# Nanobody variants against a Hymenobacter DUF4189 protein

The target was a DUF4189 domain-containing protein from Hymenobacter.

Target sequence: MKAFLFLAAFILFPLAKSNAQTAAYLCSQTGAYGYCYGNSNVNGCAYNMCVKYGGTSPYSVFSTSSKGYGALVVGTGSNGVRVIGASGGYSSGADAVNRAKNECISRGGQNIYVADTWNDQN

Starting nanobody (numbered sequentially, not by an antibody scheme): QVQLVESGGGLVQAGGSLRLSCAASGRTFIGPIMGWFRQAPGKEREFVAAIRRVGGSTYYADSVKGRFTISRDNAKNTVYLQMNSLKPEDTAVYYCAAFGFVDVSLTAENADYWGQGTQVTVSS

Predicted starting complex, target first:
Amino acid sequence: MKAFLFLAAFILFPLAKSNAQTAAYLCSQTGAYGYCYGNSNVNGCAYNMCVKYGGTSPYSVFSTSSKGYGALVVGTGSNGVRVIGASGGYSSGADAVNRAKNECISRGGQNIYVADTWNDQN
Amino acid sequence: QVQLVESGGGLVQAGGSLRLSCAASGRTFIGPIMGWFRQAPGKEREFVAAIRRVGGSTYYADSVKGRFTISRDNAKNTVYLQMNSLKPEDTAVYYCAAFGFVDVSLTAENADYWGQGTQVTVSS
Repeated sequence: MKAFLFLAAFILFPLAKSNAQTAAYLCSQTGAYGYCYGNSNVNGCAYNMCVKYGGTSPYSVFSTSSKGYGALVVGTGSNGVRVIGASGGYSSGADAVNRAKNECISRGGQNIYVADTWNDQN
Repeated sequence: QVQLVESGGGLVQAGGSLRLSCAASGRTFIGPIMGWFRQAPGKEREFVAAIRRVGGSTYYADSVKGRFTISRDNAKNTVYLQMNSLKPEDTAVYYCAAFGFVDVSLTAENADYWGQGTQVTVSS
């Protein structure tokens, strides 16, 4: 009975390989972040970028399989450590920016700014 | 994955002008900052100019301020370096560079992607 559930979950999980178009990672301890779009392995790319810039324990803060407009917003959290908000897969650049701002604010970001925007529909 | 391709280099008389272009190809991540470095024979590679994708903030080395202008076309993922009032000391290989992280010093050691370079030669 437990083997049935674990086997089924294991089989489905490997077959659902990520086709993500955008991903972002943050390390809450150091404020390092990484983000990538348009690659075949954006999660790996974003994780490695976060590590490269000092991430000791990166975690995913955003991922989408949708092409479209995206944005990265950077801010300073209440503990003085950098936080981010990210978005992707929007039909409008303005909406992507607004979503990324709201995500950054929800993580306590103050003095926020738009660090990057992109459109990966091409 | 990221390819940066420079163009527009060449031979020019002192006092002349050139415009360099750097196109980032593909849909691959290139980062929030693109810019230019240059390397003259026997010298270290030095920063010339950079521009942010968002907001368009520009940065220039003191040696080129007032003579060089960096700009970008975000739809084409292309940056341009307009070089006016060229001097023989501007002779160098000019390299396009991209920075994947907005919060780093604009030094060669911190650049994540490089083009192959384009030669600019300014004759007396």

All structures and binding outcomes here were predicted by computation, and none was measured in an assay.

## F29→A and D103→A

The first variant combined F29→A in CDR1 with D103→A in CDR3, and the predicted effect was negative. In the starting design, the first baseline, F29 lay against target strand residues Y35, C36 and Y37. Binder D103 formed a salt bridge with target R82 and a hydrogen bond to target Y113. Alanine offers neither a ring nor a charge, which may explain why the variant could not be placed reliably.

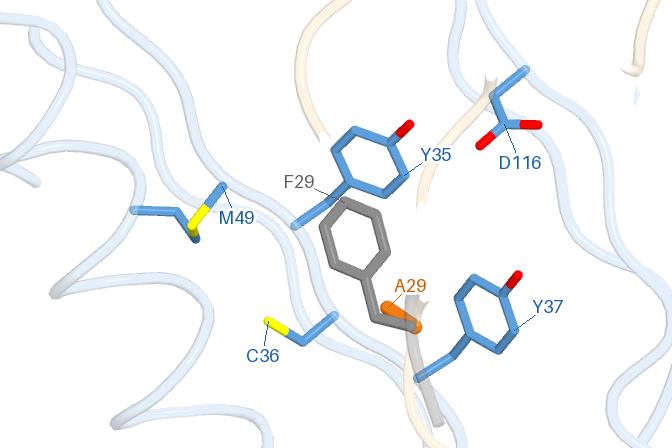
F29→A near target Y35, C36 and Y37, with the old side chain gray, the new one orange and target residues blue. Throughout, dashed lines are the polar contacts of just the one model drawn; the text counts only contacts that most of the models share.

## G31→S and P32→I

Two CDR1 replacements, G31→S and P32→I, had a negative predicted effect. G31 had grazed target Y35 and D116, and P32 had rested on D116. The new binding geometry was uncertain. Glycine and proline both have unusual backbone preferences, so replacing them may have reshaped the loop.

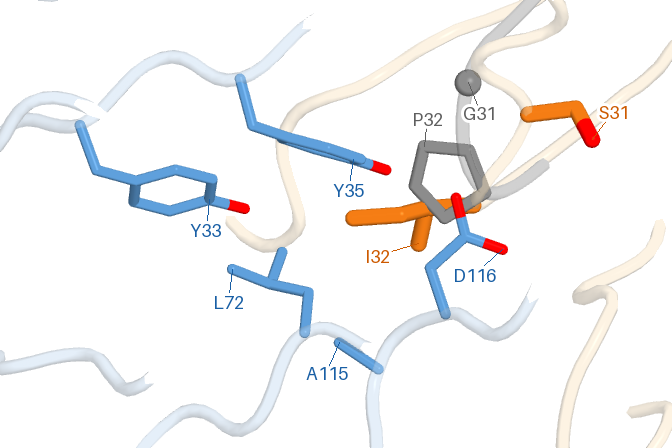
G31→S and P32→I near target Y35, A115 and D116.

## F101→Q and E109→D

With F101→Q and E109→D in CDR3, the predicted effect was strongly positive. Q101 kept the phenylalanine's contacts with target Y33 and Y53 and added a hydrogen bond to the Y33 backbone. Glutamine is long enough to lie against aromatic rings while its amide reaches a polar partner. Position 109 had no lasting target contact before or after, so Q101 was the likelier cause, though it was not tested alone. This variant became the baseline.

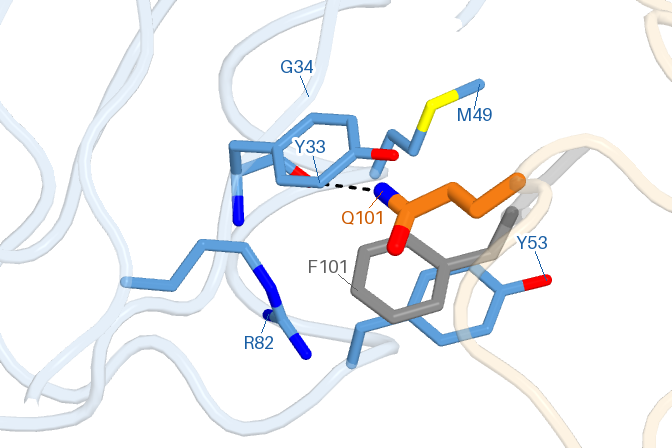
F101→Q near target Y33, M49 and Y53.

## R27→L and Q101→I

Pairing R27→L in CDR1 with Q101→I gave a large negative predicted effect. I101 still touched target Y33 and Y53, but its hydrocarbon side chain could not keep the hydrogen bond to Y33, a plausible reason for the decline. L27 lost the arginine's faint contacts with target Y37, N39, Q121 and N122. A new hydrogen bond from binder R52 to the target A115 backbone did not compensate.

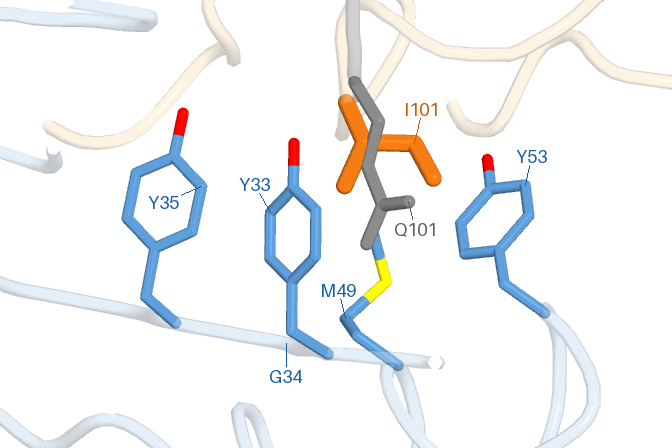
Q101→I near target Y33 and Y53.

## P32→L and D112→R

The predicted effect of P32→L and CDR3's D112→R was sharply negative, and no dependable complex emerged. P32 had contacted target D116, while D112 had a salt bridge to K52 and a hydrogen bond to Y53 on the target helix. Arginine would bring a positive charge close to K52. Repulsion there or a change in CDR1 shape could have been responsible.

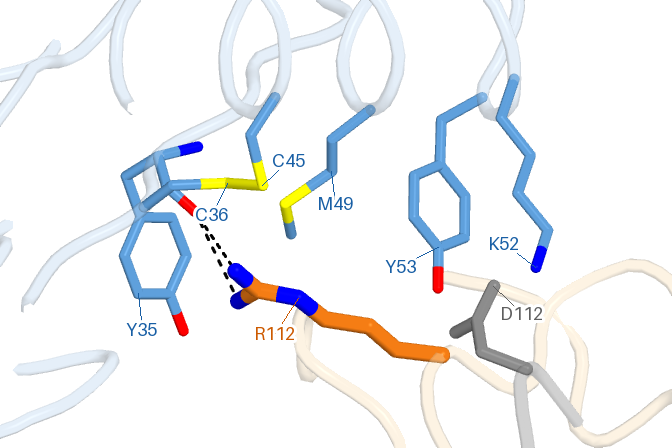
D112→R near target M49, K52 and Y53.

## R27→P and D112→F

R27→P together with D112→F had a positive predicted effect. F112 gave up the aspartate's polar bonds and settled against target M49 and K52. Methionine and the hydrocarbon stem of lysine can both provide a nonpolar surface for a ring. P27 only brushed target N122.

Elsewhere, binder F29 reached target M49, and the backbones of binder G100 and D109 gained hydrogen bonds to target Y53 and K52, respectively. Binder P32 eased away from target D116, and binder V54 from D116 and T117. A closer fit to the helix apparently outweighed these losses, and both replacements entered the baseline.

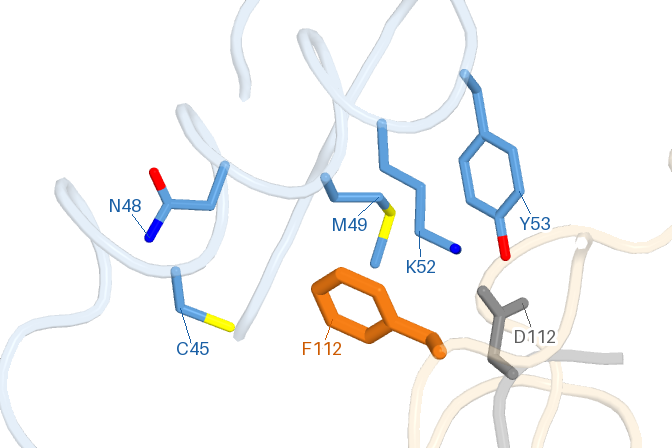
D112→F near target M49, K52 and Y53.

## R52→M and N110→V

For R52→M in CDR2 and N110→V in CDR3, the predicted effect was negative. M52 lost the arginine's marginal contact with target A115. V110 preserved the backbone hydrogen bond to target Y53 and also leaned on that residue. Binder P32 and V54 regained target D116, and binder Y113 hydrogen-bonded to target N39. These mostly added contacts did not explain the outcome.

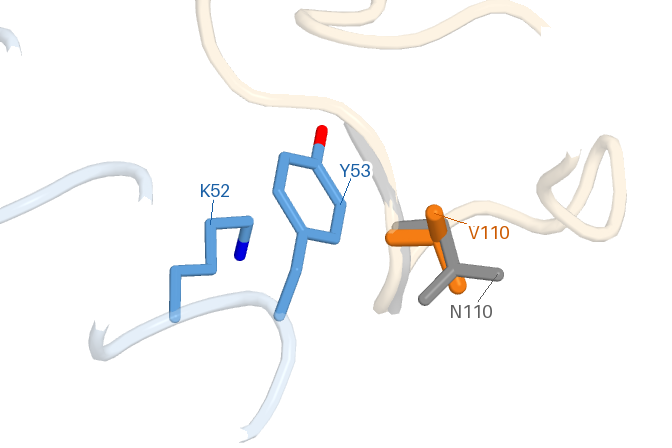
N110→V near target K52 and Y53.

## N110→P and A111→T

The CDR3 replacements N110→P and A111→T were strongly negative in their predicted effect. The backbones of N110 and A111 had hydrogen-bonded to target Y53 and K52, respectively. Proline restricts the backbone and lacks an amide hydrogen, so it may have disrupted this stretch. The variant's position was too uncertain to confirm that.

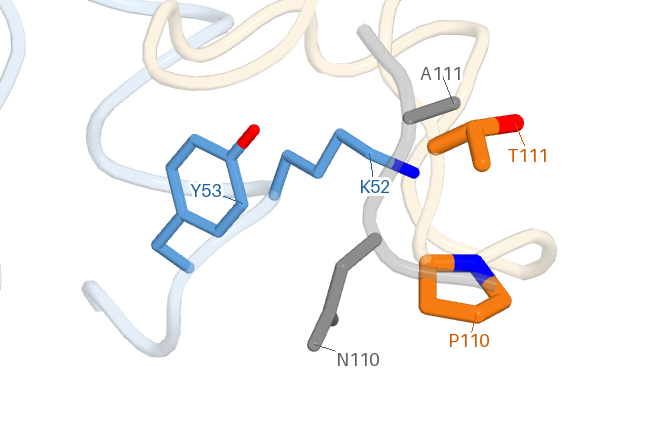
N110→P and A111→T near target K52 and Y53, with the variant laid onto the baseline's pose.

## F29→Y and F99→Y

Adding hydroxyl groups through F29→Y and CDR3's F99→Y produced a negative predicted effect. F29 had nestled against target Y35, C36, Y37 and M49, with its backbone hydrogen-bonded to Y37 and N39. Y29 retained only side-on contact with Y37, suggesting that the site accommodated the extra polar group poorly. Binder position 99 just skimmed target Y53 with either residue.

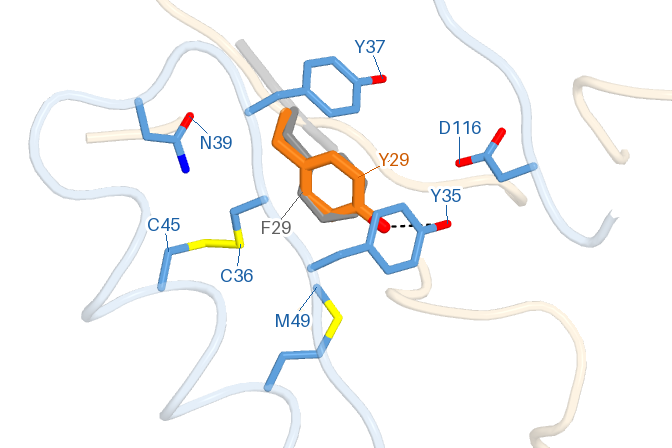
F29→Y near target Y35, C36, Y37, N39 and M49.

## G100→V and N110→D

G100→V and N110→D in CDR3 led to a large negative predicted effect. V100 pressed against target M49 and Y53, and its backbone hydrogen bond switched from Y53 to Y35. D110 kept its backbone bond to Y53. Binder P32 regained target D116, but binder F29, D103 and A111 lost hydrogen bonds to target N39, Y113 and K52, respectively. A side chain where glycine had none may have shifted the whole interface.

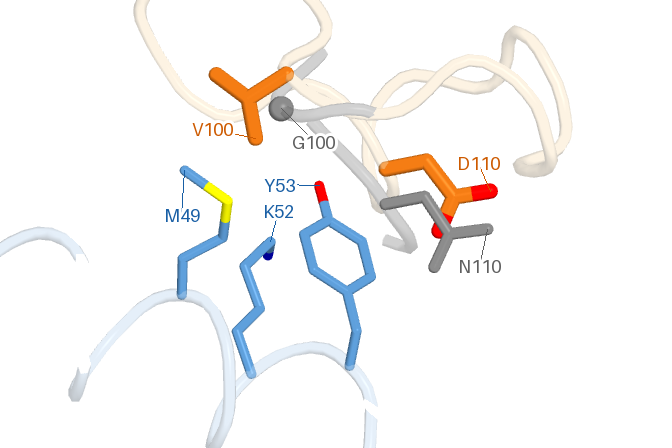
G100→V and N110→D near target M49, K52 and Y53.

## P32→M and G100→D

When P32→M was combined with G100→D, the predicted effect was heavily negative. P32 had only lightly touched target Y35, A115 and D116, while the G100 backbone had bonded to target Y53. The variant had no trustworthy placement. Aspartate may have introduced unwelcome bulk and charge beside the helix, although losing the proline could also have mattered.

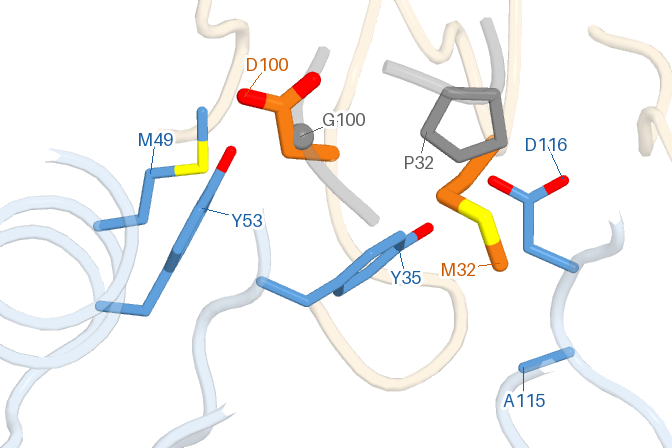
P32→M and G100→D near target Y35, M49, Y53 and D116.

## R53→K and A111→V

The predicted effect of CDR2's R53→K with A111→V was roughly neutral. Like arginine, K53 formed a salt bridge with target D116 and a hydrogen bond to the T117 backbone, and it added a hydrogen bond to Y37. V111 maintained the backbone bond to target K52, and binder F112 reached target C45. Preserving the positive charge and the backbone interaction seemed sufficient. The baseline stayed unchanged.

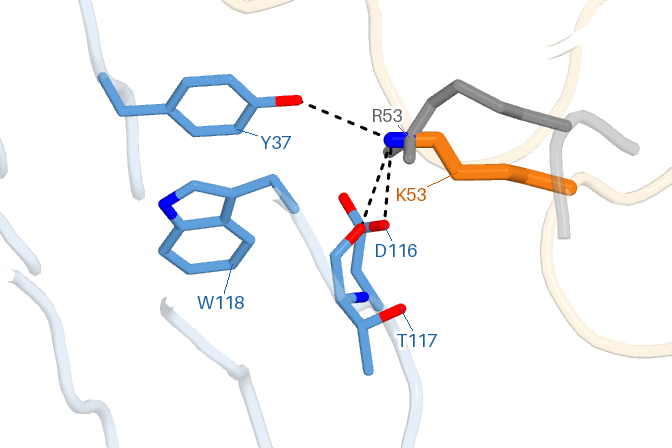
R53→K near target Y37, D116 and T117.

## Q101→F and F112→D

Restoring two starting residues with Q101→F and F112→D had a strongly negative predicted effect. F101 touched target Y33, Y53 and R82 but lost M49 and the hydrogen bond to Y33. D112 traded nonpolar contact with target M49 and K52 for its former bonds to K52 and Y53.

CDR1 also shifted. Binder F29 left target Y35 and C36 and swapped its backbone-to-backbone bond with Y37 for a different hydrogen bond to that residue. Binder T28 and I30 met target G38 and Y35, respectively. The recovered salt bridge evidently did not offset the losses.

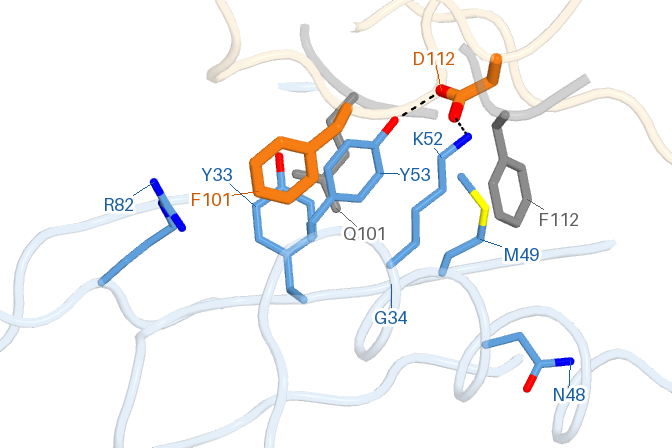
Q101→F and F112→D near target Y33, M49, K52, Y53 and R82.

## V102→F and N110→R

A large negative predicted effect followed V102→F and N110→R in CDR3. V102 had sat against target strand residue A115, and the N110 backbone had bonded to target Y53. No arrangement of the new complex was convincing. Phenylalanine may have been too bulky for the valine's site, or arginine may have been repelled by nearby target K52.

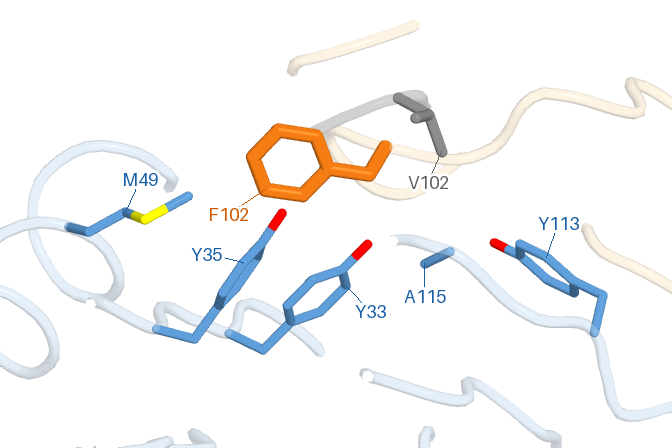
V102→F near target Y33, Y113 and A115.

## R52→S and Q101→L

The variant carrying R52→S and Q101→L showed a strongly negative predicted effect. S52 lost the arginine's slight contact with target A115. L101 retained target Y33, M49 and Y53 and added Y35, but lacked the hydrogen bond to Y33. As with isoleucine and phenylalanine, nonpolar contact appeared to be a poor substitute for the amide, although each came with a second replacement.

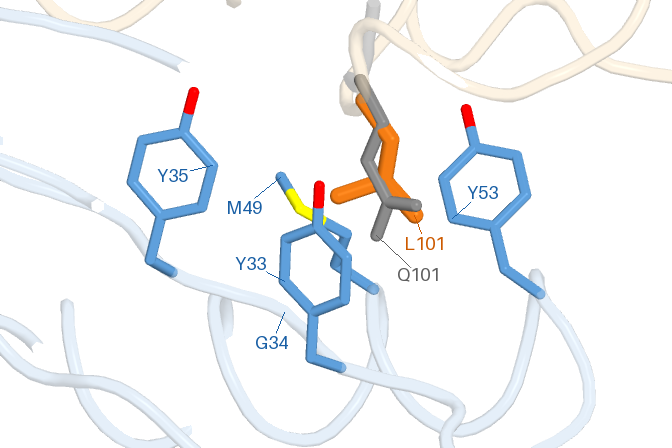
Q101→L near target Y33, Y35, M49 and Y53.

## T28→P and F112→D

T28→P in CDR1 plus F112→D gave a negative predicted effect. T28 had been at the fringe of target Y37, G38 and N39, whereas P28 lay against Y37, G38 and N122. D112 again exchanged nonpolar contacts for bonds to target K52 and Y53. Binder I30 gained target Y35 and Y37, while F29 lost Y35, C36 and its backbone-to-backbone bond with Y37, bonding to Y37 differently instead. That shift occurred in both variants with F112→D, suggesting that F112 helped hold F29 in place.

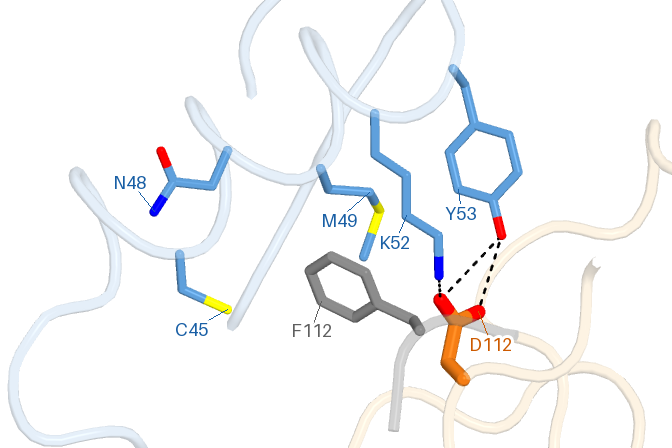
F112→D near target M49, K52 and Y53.

## F99→T and G100→P

With F99→T and G100→P, the predicted effect was deeply negative. F99 had made only glancing contact with target Y53, to which the G100 backbone had been hydrogen-bonded. The variant could not be positioned with confidence. Proline cannot adopt many of glycine's conformations and may have distorted CDR3, though losing the F99 ring could have contributed.

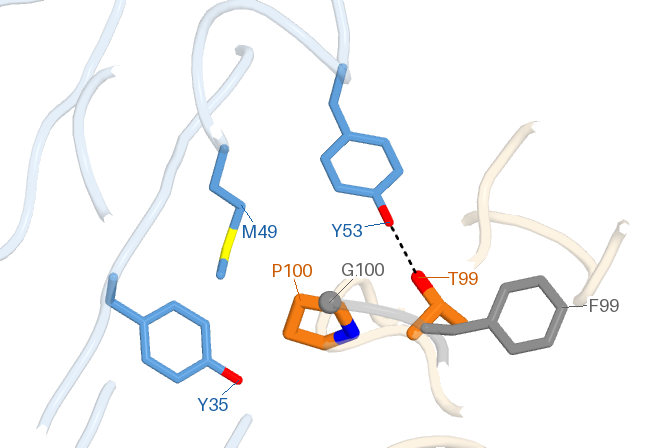
F99→T and G100→P near target Y35, M49 and Y53.

## I33→A and V102→G

Shortening side chains through I33→A in CDR1 and V102→G had a large negative predicted effect. G102 lost the valine's contact with target A115, and binder F29 lost its backbone hydrogen bond to target N39. Binder position 33 had no persistent target contact in either form, so any influence was probably indirect. Removing the valine may have left a gap and loosened CDR3.

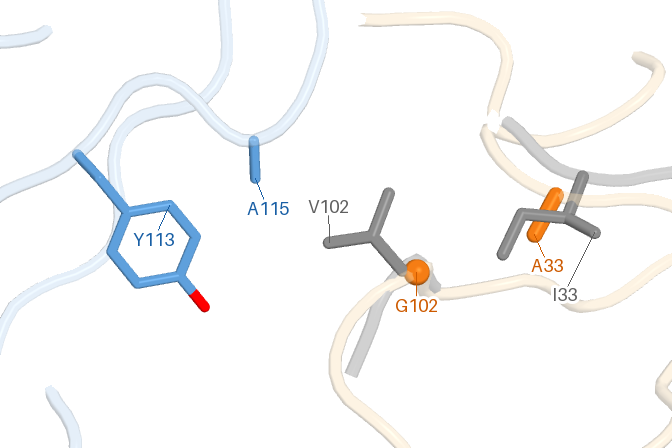
I33→A and V102→G, shown with target Y113 and A115.

## The resulting design

The best design carried R27→P, F101→Q, E109→D and D112→F. Its predicted binding was far better than that of the starting nanobody, and its interface was modelled with confidence.

Final sequence: QVQLVESGGGLVQAGGSLRLSCAASGPTFIGPIMGWFRQAPGKEREFVAAIRRVGGSTYYADSVKGRFTISRDNAKNTVYLQMNSLKPEDTAVYYCAAFGQVDVSLTADNAFYWGQGTQVTVSS

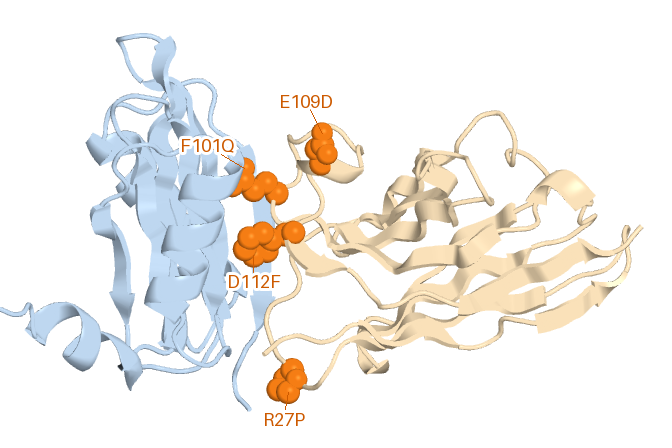
The whole final complex, with the target pale blue, the binder pale orange and side chains that differ from the start as orange spheres.

## What the predictions favored

The predictions favored a binder that covered both the target helix at M49, K52 and Y53 and the neighboring strands. Because replacements came in pairs, the preferences at single positions remained inferences.

Binder position 29 suited phenylalanine, lying across target Y35, C36, Y37 and M49. Position 101 suited glutamine, which combined surface contact with a hydrogen bond to the target Y33 backbone. At 112, an aromatic ring against target M49 and K52 fared better than a salt bridge. Position 53 accepted arginine or lysine opposite target D116. Binder V102 supplied a compact nonpolar contact with target A115, V104 rested on target Y53, and D103 hydrogen-bonded to target Y113.

Backbone shape also appeared important, since binder G100 and residues 109 to 111 held target K52 and Y53 through their main chains. The predictions argued against replacing G100 or P32, putting proline at 110, or placing a charge at 112. They also disfavored alanine or tyrosine at 29, purely hydrophobic residues at 101, and a much larger or smaller residue at 102.